Engineer: This site on thymidylate synthase from an unclassified Sphingopyxis, possibly one domain of the protein, mixes acidic and polar side chains with greasy ones. How can an antibody Fv cover the nonpolar parts without stranding the charges?

Target: MMTETSVVARVDTMVSSEVDGEVVIMSIESGHFFRLNHSASRIWDLLDTPKDLATLCRHLGDRFEMDAADGQADVVEFVSAMQAKGLLTVN

Starting Fv: VH: QVQLVQSGSELKKPGASVKVSCKASEYTFDFRIMNWVKQAPGQGFEWMGWIFAGIDASTYAQGFTGRFVFSLDTSVSTAYLQISSLKAEDTATYYCANRNQGILAYWGQGTTVTVSS VL: DVVMTQTPPSLPVNPGEPASISCRSSQSVLDSDGDNMLHWYLQKPGQSPQLLIYKASNRASGVPDRFSGSGSGTDFTLKISWVEAEDVGVYFCSQSLGLDSTFGGGTKLEIK

Predicted structure:
């Protein structure tokens, strides 16, 4: 489903702030909170603007010194989980 | 290479609770989904759902939405499966598993929970 | 849900003979990249599952050449060109198109 050109973005109805270096997100619609760990917080920060999957993987590969193949699989898994919880969209 | 080490097997009475642990040895814990899989004696596998360390959030398969709770302790890279109000039908081996490139490639050794009166 | 139907449920074989196991899915397991997201596992007695074949036809590291996988879409086959005593166990197919996984019912390979 997800390809290199798929565009990943934050869901519009989420507001976020940072507590102790980790992002906290609140859904405006449900009032539910999510606390992102360090790695997830860095991914969330990169998505301050929408990015295609290839661009996102490159930034994360550089930051986390990931193997290209393993790194892409990790990012796809991460984005898929975030999408399933309503935090990110993929188009 | 990811290694998943689970807690030891348990003998329980109906109505008790059990908490199975699964310790991951690699940094991928933050990015990875931890899956839980049930295998009843002499039967195949039932995927129970997953927990995501990035936001400490879970998804449960149908049939596992009540008495089953996934949790994490990220400080020790450990995932947990808690089963409450144990029934005889919960007798099974429970596995934690990670994906590699979309494939459940890394499995714990399994934890056998036996529920008998 | 994608239902995986595996046949036969039991497969007694003499050492040195070939073996063949079938797996069918209720819908295509072909992903958008053209990969068949169908995998084969062996669970030896008392052990956790180990990956044998991934994406229909690729052998996992350390898996002997006598194991091969074939098929596409909904119909898949695992073949053992000659069975050895160490091959005893239960073979499972599995699909992984999404975040869920579903498994076949298993095939118990036994030495006659």
């Amino acid at each position: 489903m997800m390809t290199e050109t798929s565009v990943v973005a934050r869901v519009d109805t989420m507001v976020s702030s940072e507590v102790d270096g980790e992002v906290v997100i609140m859904s405006i619609e449900s009032g539910h909170f999510f606390r992102l760990n360090h790695s997830a917080s860095r991914i969330w920060d990169l998505l301050d603007t929408p990015k295609d999957l290839a661009t996102l993987c490159r930034h994360l590969g550089d930051r986390f010194e990931m193997d290209a193949a393993d790194g892409q699989a990790d990012v796809v898994e991460f984005v898929s989980a975030m999408q399933a919880k309503g935090l990110l969209t993929v188009n | 290479q990811v290694q998943l080490v689970q807690s030891g097997s348990e003998l329980k009475k109906p109505g008790a609770s059990v908490k199975v642990s699964c310790k991951a040895s690699e940094y991928t814990f933050d990015f990875r989904i931890m899956n839980w899989v049930k295998q009843a004696p002499g039967q195949g596998f039932e995927w129970m759902g997953w927990i995501f360390a990035g936001i400490d959030a879970s998804t449960y398969a149908q049939g596992f939405t009540g008495r089953f709770v996934f949790s994490l302790d990220t400080s020790v890279s450990t995932a947990y499966l808690q089963i409450s109000s144990l029934k005889a039908e919960d007798t099974a081996t429970y596995y934690c598993a990670n994906r590699n490139q979309g494939i459940l490639a890394y499995w714990g050794q399994g934890t056998t929970v036996t529920v008998s009166s | 849900d994608v239902v995986m139907t595996q046949t036969p449920p039991s497969l007694p074989v003499n050492p040195g003979e070939p073996a063949s196991i079938s797996c069918r899915s209720s819908q295509s397991v072909l992903d958008s990249d053209g990969d068949n997201m169908l995998h084969w596992y062996l669970q030896k007695p008392g052990q956790s599952p180990q990956l044998l074949i991934y994406k229909a036809s690729n052998r996992a590291s350390g898996v002997p050449d006598r194991f091969s996988g074939s098929g596409s879409g909904t119909d898949f086959t695992l073949k053992i060109s000659w069975v050895e005593a160490e091959d005893v166990g239960v073979y499972f197919c599995s699909q992984s198109l999404g975040l869920d996984s579903t498994f076949g019912g298993g095939t118990k390979l036994e030495i006659k």

Analyst: Each substitution tests that balance. Structures and binding effects here are all computed, so they are plausible guesses rather than measurements. Numbering runs sequentially along each chain, and the template is the best design so far.

Engineer: Heavy-chain Ile55 lies against target Phe34, Leu36, Met82, Lys85 and Leu87, and light-chain Ser32 hydrogen-bonds to the target's Met1 backbone. Does changing Ile55 to Leu and Ser32 to Tyr reduce affinity?

Analyst: No, predicted affinity seems steady. Leucine keeps the same neighbours, while tyrosine trades the hydrogen bond for contact with target Met1 and Thr3. The template stays.

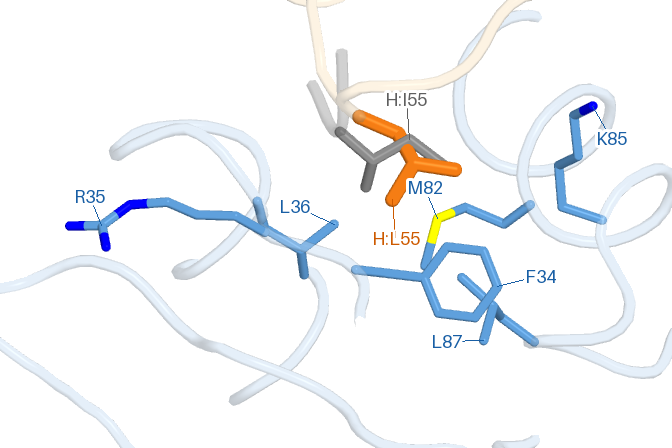
Heavy-chain Ile55 to Leu near target Phe34, Leu36 and Met82, with the old side chain gray, the new orange and the target's residues blue. Dashes in these pictures mark polar contacts in a single prediction; some don't hold up in repeat predictions, and the text doesn't count them.

Engineer: Heavy-chain Gly54 makes a backbone-to-backbone hydrogen bond with target Asn37. Does Gly54 to Ala, with light-chain Ser32 to Gly, make a better or worse binder?

Analyst: A better one, as modelled, and it becomes the template. Alanine keeps that bond and reaches target Phe78, while glycine only grazes Met1 and Thr3. The added methyl may fill a gap, but neither substitution is tested alone.

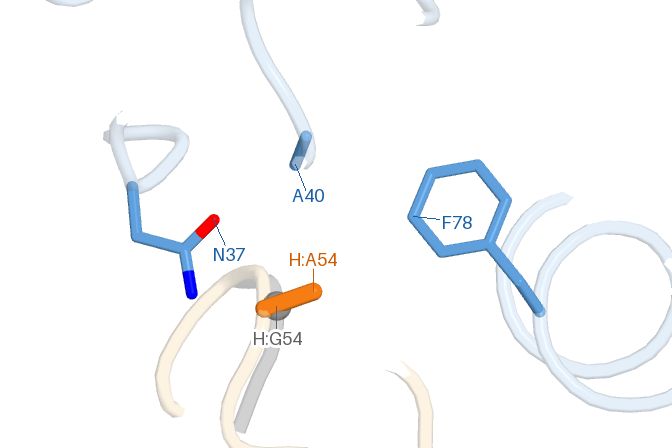
Heavy-chain Gly54 to Ala, with target Asn37, Ala40 and Phe78.

Engineer: Light-chain Met37 has no steady target contact. Estimate whether Met37 to Leu improves, impairs or maintains binding.

Analyst: It likely improves it, by prediction, and is carried forward. Leucine just brushes target Met1, and heavy-chain Ile33 gains contact with target Ala81. That hardly explains the gain, which may be indirect.

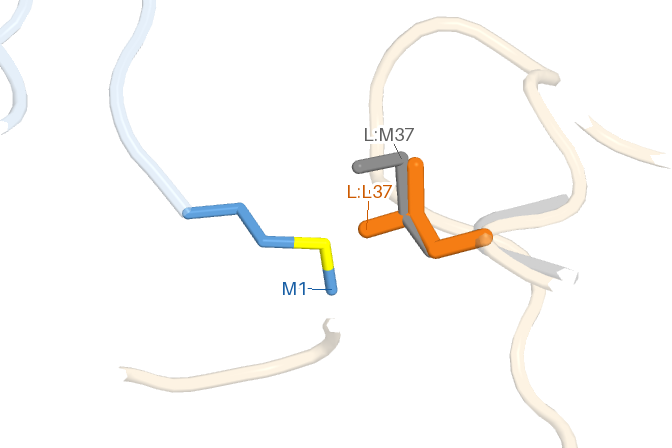
Light-chain Met37 to Leu, with target Met1.

Engineer: Heavy-chain Phe31 rests on target Ser39, Ile43, Phe64 and Phe78, and heavy-chain Gln101 hydrogen-bonds to target Asp70. How do Phe31 to Asp and Gln101 to Arg affect the thermodynamic favourability of binding?

Analyst: It is predicted to rise sharply, and both join the template. Aspartate hydrogen-bonds to target Asn37 and Ser39 and still touches Phe78. Arginine lies along target Asp70 and Ala73 and salt-bridges Asp74. Heavy-chain Arg99 also gains a bridge to target Glu77, though heavy-chain Asp30 loses its bond to Ser39. Better polar and charge matching probably helps, but the credit can't be divided.

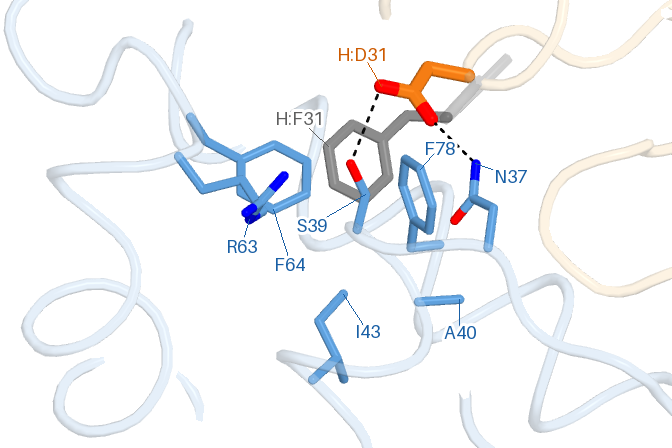
Heavy-chain Phe31 to Asp, with target Asn37, Ser39, Ile43, Phe64 and Phe78.

Engineer: Heavy-chain Ser58 hydrogen-bonds through its backbone to target Lys85. Does Ser58 to Gln sacrifice binding strength?

Analyst: No, computed strength is preserved. The bond survives, presumably because it doesn't need the side chain. The template keeps serine.

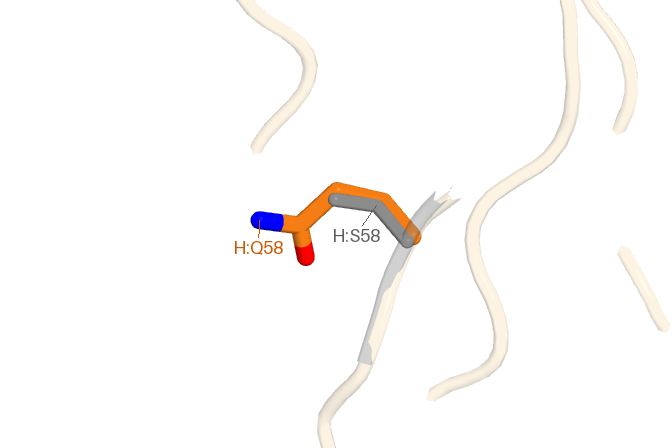
Heavy-chain Ser58 to Gln, with no target residue close enough to draw.

Engineer: Heavy-chain Ile103 makes no consistent contact with the target. Is the Ile103 to Val variant a stronger binder?

Analyst: No, it is expected to bind about as well. Valine makes none either, so the missing carbon probably matters little. Isoleucine stays.

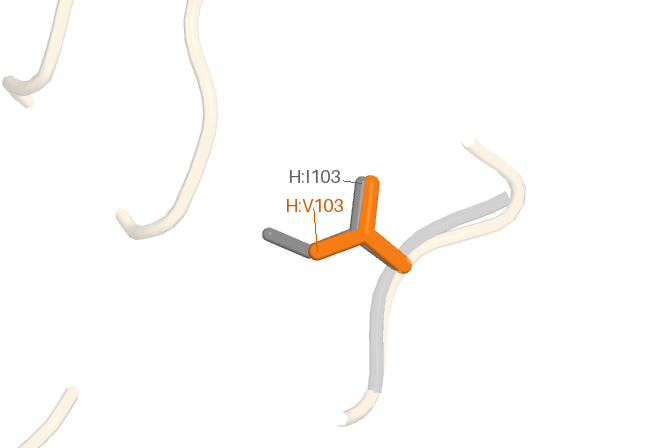
Heavy-chain Ile103 to Val, with no target residue within drawing range.

Engineer: Heavy-chain Phe52 sits against target Phe78 and Ala81, and light-chain Gly32 skims target Met1 and Thr3. Does changing Phe52 to Pro and Gly32 to Ala reduce affinity?

Analyst: Yes, predicted affinity falls steeply, and no reliable binding arrangement emerges. Proline removes the aromatic ring and constrains the backbone, making it the likelier cause, though alanine isn't cleared. Neither is kept.

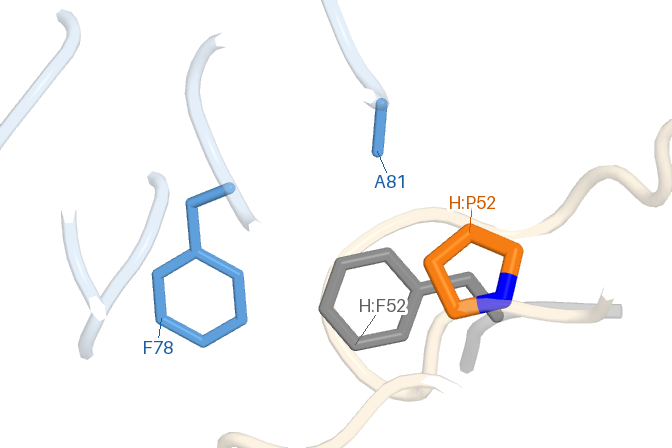
Heavy-chain Phe52 to Pro, with target Phe78 and Ala81.

Engineer: Heavy-chain Asp56 touches target Arg35, and heavy-chain Arg99 salt-bridges target Glu77. Do Asp56 to Gln and Arg99 to Asn make a better or worse binder?

Analyst: A much worse one in the prediction, which can't place the antibody with confidence. Each removes a charge facing an opposite one, so either could be responsible. The template stands.

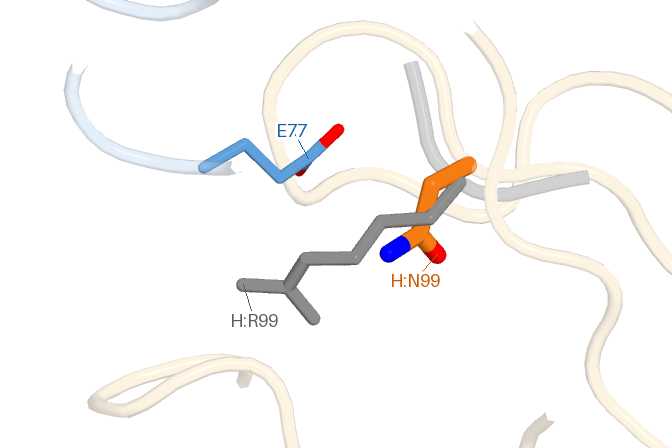
Heavy-chain Arg99 to Asn near target Glu77, with the variant laid onto the template's pose.

Engineer: Take heavy-chain Phe52, on target Phe78 and Ala81, together with Arg99 and its bridge. Estimate what Phe52 to Met and Arg99 to His do to binding.

Analyst: They likely impair it severely, as modelled, and are dropped. The antibody shifts, leaving methionine faintly touching target Met26 and histidine near Ile28, while heavy-chain Arg101 loses its bridge to target Asp74. A flexible chain and a mostly neutral ring may be unable to hold the original placement.

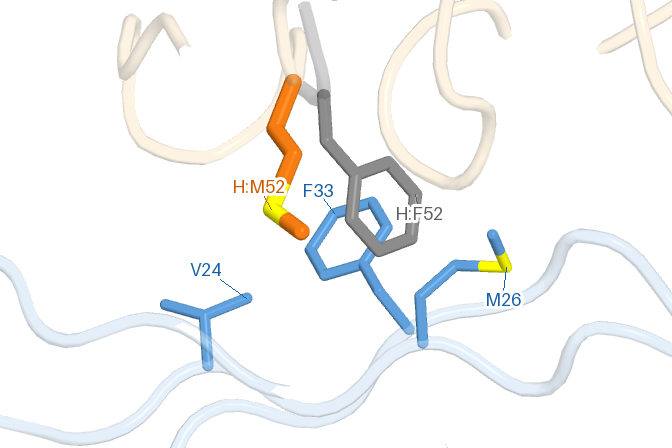
Heavy-chain Phe52 to Met near target Val24, Met26 and Phe33, with the template laid onto the variant's pose.

Engineer: Heavy-chain Ile55 now nestles against target Leu36, Ala81 and Met82. How does Ile55 to Val affect the favourability of binding?

Analyst: It drops a long way in the prediction, so isoleucine stays. Of those contacts valine keeps only Leu36, and heavy-chain Ala57 loses target Phe34. Since leucine was tolerated earlier, this hydrophobic patch seems to need a reach that valine lacks.

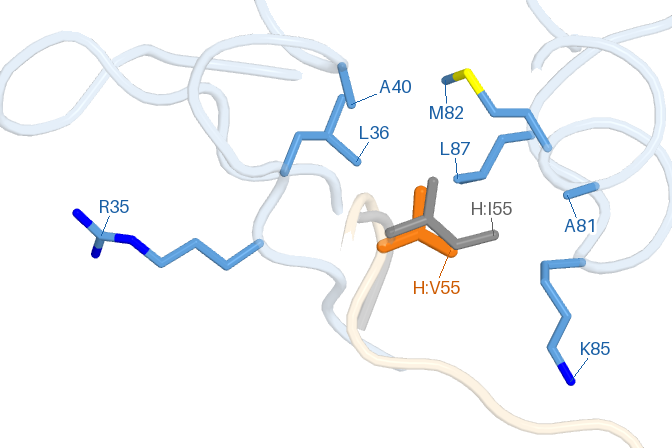
Heavy-chain Ile55 to Val, with target Leu36, Ala81 and Met82.

Engineer: Heavy-chain Asp31 bonds to target Asn37 and Ser39, and heavy-chain Arg101 bridges target Asp74. Do Asp31 to Phe and Arg101 to Tyr sacrifice strength?

Analyst: Yes, a great deal of predicted strength, and the template is unchanged. Phenylalanine meets target Ser39, Ile43, Asp74 and Phe78 without those hydrogen bonds, and tyrosine touches only Ala73. Aromatic bulk apparently can't replace this pair's polar interactions.

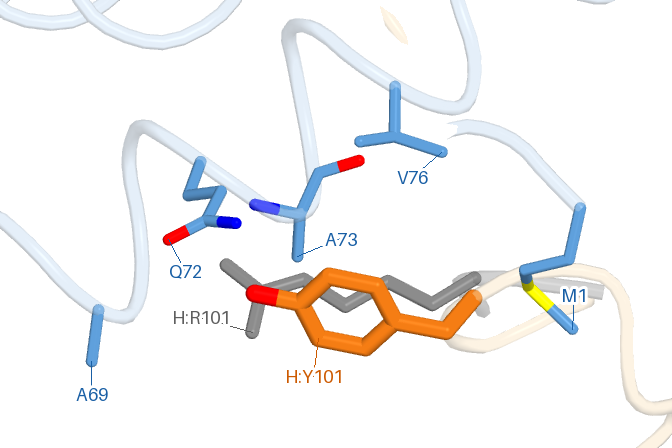
Heavy-chain Arg101 to Tyr near target Ala69, Gln72 and Ala73, with the template laid onto the variant's pose.

Engineer: Heavy-chain Arg99 pairs with target Glu77, while light-chain Asp35 has no steady contact. Is the variant with Arg99 to Lys and Asp35 to Asn stronger?

Analyst: No, it is predicted to bind about as well, and isn't adopted. Lysine scarcely reaches Glu77, asparagine makes no steady contact, and heavy-chain Arg101 loses its bridge too. Given the asparagine and histidine variants at heavy-chain 99, positive charge may matter more than exact bridging, though all three carry a second substitution.

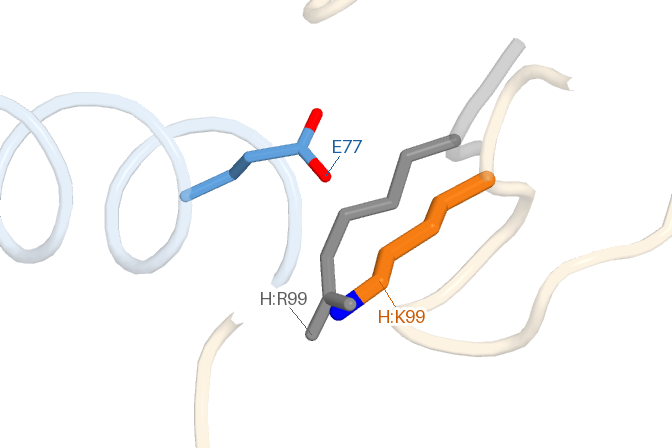
Heavy-chain Arg99 to Lys, with target Glu77.

Engineer: Heavy-chain Ile33 now only grazes target Glu77 and Ala81. Does Ile33 to Met reduce affinity?

Analyst: No, modelled affinity seems steady. Methionine settles against Glu77, but a nonpolar chain presumably gains little beside an acid. Isoleucine remains.

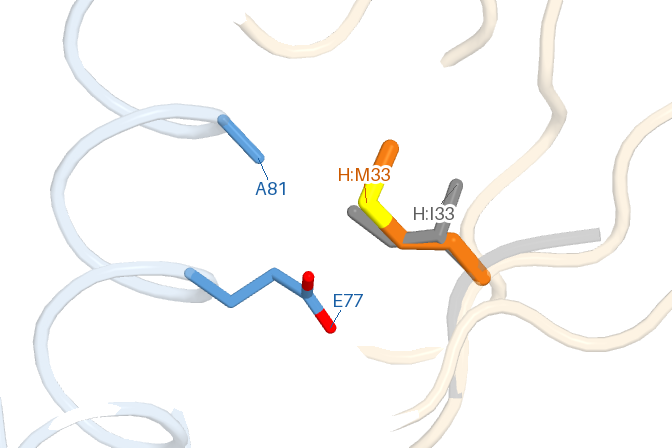
Heavy-chain Ile33 to Met, with target Glu77 and Ala81.

Engineer: Heavy-chain Ala54 contacts target Asn37 and Phe78, and heavy-chain Asp56 touches target Arg35. Are Ala54 to Gly and Asp56 to Gly better or worse for binding?

Analyst: Far worse, the prediction says, with no dependable placement, so neither is kept. The starting design accommodated glycine at 54, which points toward losing the aspartate, or toward two glycines loosening the loop.

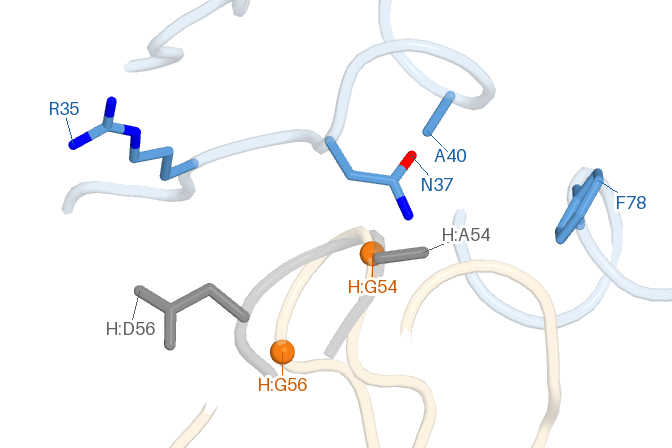
Heavy-chain Ala54 to Gly and Asp56 to Gly, with target Arg35, Asn37 and Phe78.

Engineer: Light-chain Leu99 leans on target Ser80 and Ala81. Estimate the effect of Leu99 to Glu.

Analyst: It likely impairs predicted binding, and leucine stays. Glutamate only skims target Ser80, Ala81 and Ala84. A carboxylate probably suits that uncharged stretch of helix poorly, especially with Glu77 nearby.

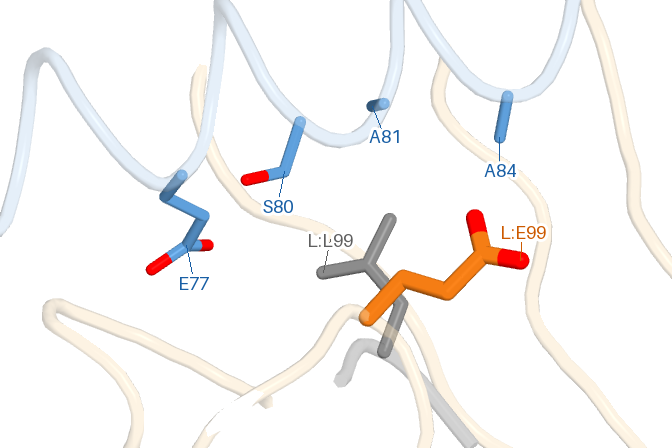
Light-chain Leu99 to Glu, with target Glu77, Ser80, Ala81 and Ala84.

Engineer: Which design comes out best overall?

Analyst: The template carrying heavy-chain Phe31 to Asp, Gly54 to Ala and Gln101 to Arg, plus light-chain Ser32 to Gly and Met37 to Leu. It is predicted to bind far better than the start, with a confidently modelled interface.

Final Fv: VH: QVQLVQSGSELKKPGASVKVSCKASEYTFDDRIMNWVKQAPGQGFEWMGWIFAAIDASTYAQGFTGRFVFSLDTSVSTAYLQISSLKAEDTATYYCANRNRGILAYWGQGTTVTVSS VL: DVVMTQTPPSLPVNPGEPASISCRSSQSVLDGDGDNLLHWYLQKPGQSPQLLIYKASNRASGVPDRFSGSGSGTDFTLKISWVEAEDVGVYFCSQSLGLDSTFGGGTKLEIK

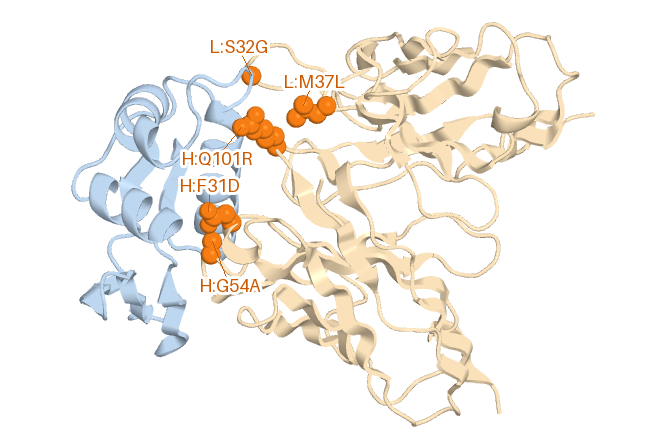
The final complex, target pale blue and binder pale orange, with side chains that differ from the start as orange spheres.

Engineer: What does this target want from a binder?

Analyst: The predictions favor a nonpolar centre: aromatic heavy-chain Phe52 and small Ala54 against target Phe78, isoleucine or perhaps leucine at heavy-chain 55 reaching target Leu36 and Met82, and light-chain Leu99 over target Ser80 and Ala81. Around it they favor matched polar groups: heavy-chain Asp31 at target Asn37 and Ser39, heavy-chain Asp56 beside target Arg35, and positive side chains at heavy-chain 99 and 101 facing target Glu77 and Asp74.

They disfavor shortening heavy-chain 55 or making light-chain 99 acidic. On evidence from paired substitutions only, they also disfavor replacing heavy-chain Phe52 or removing those matched charges.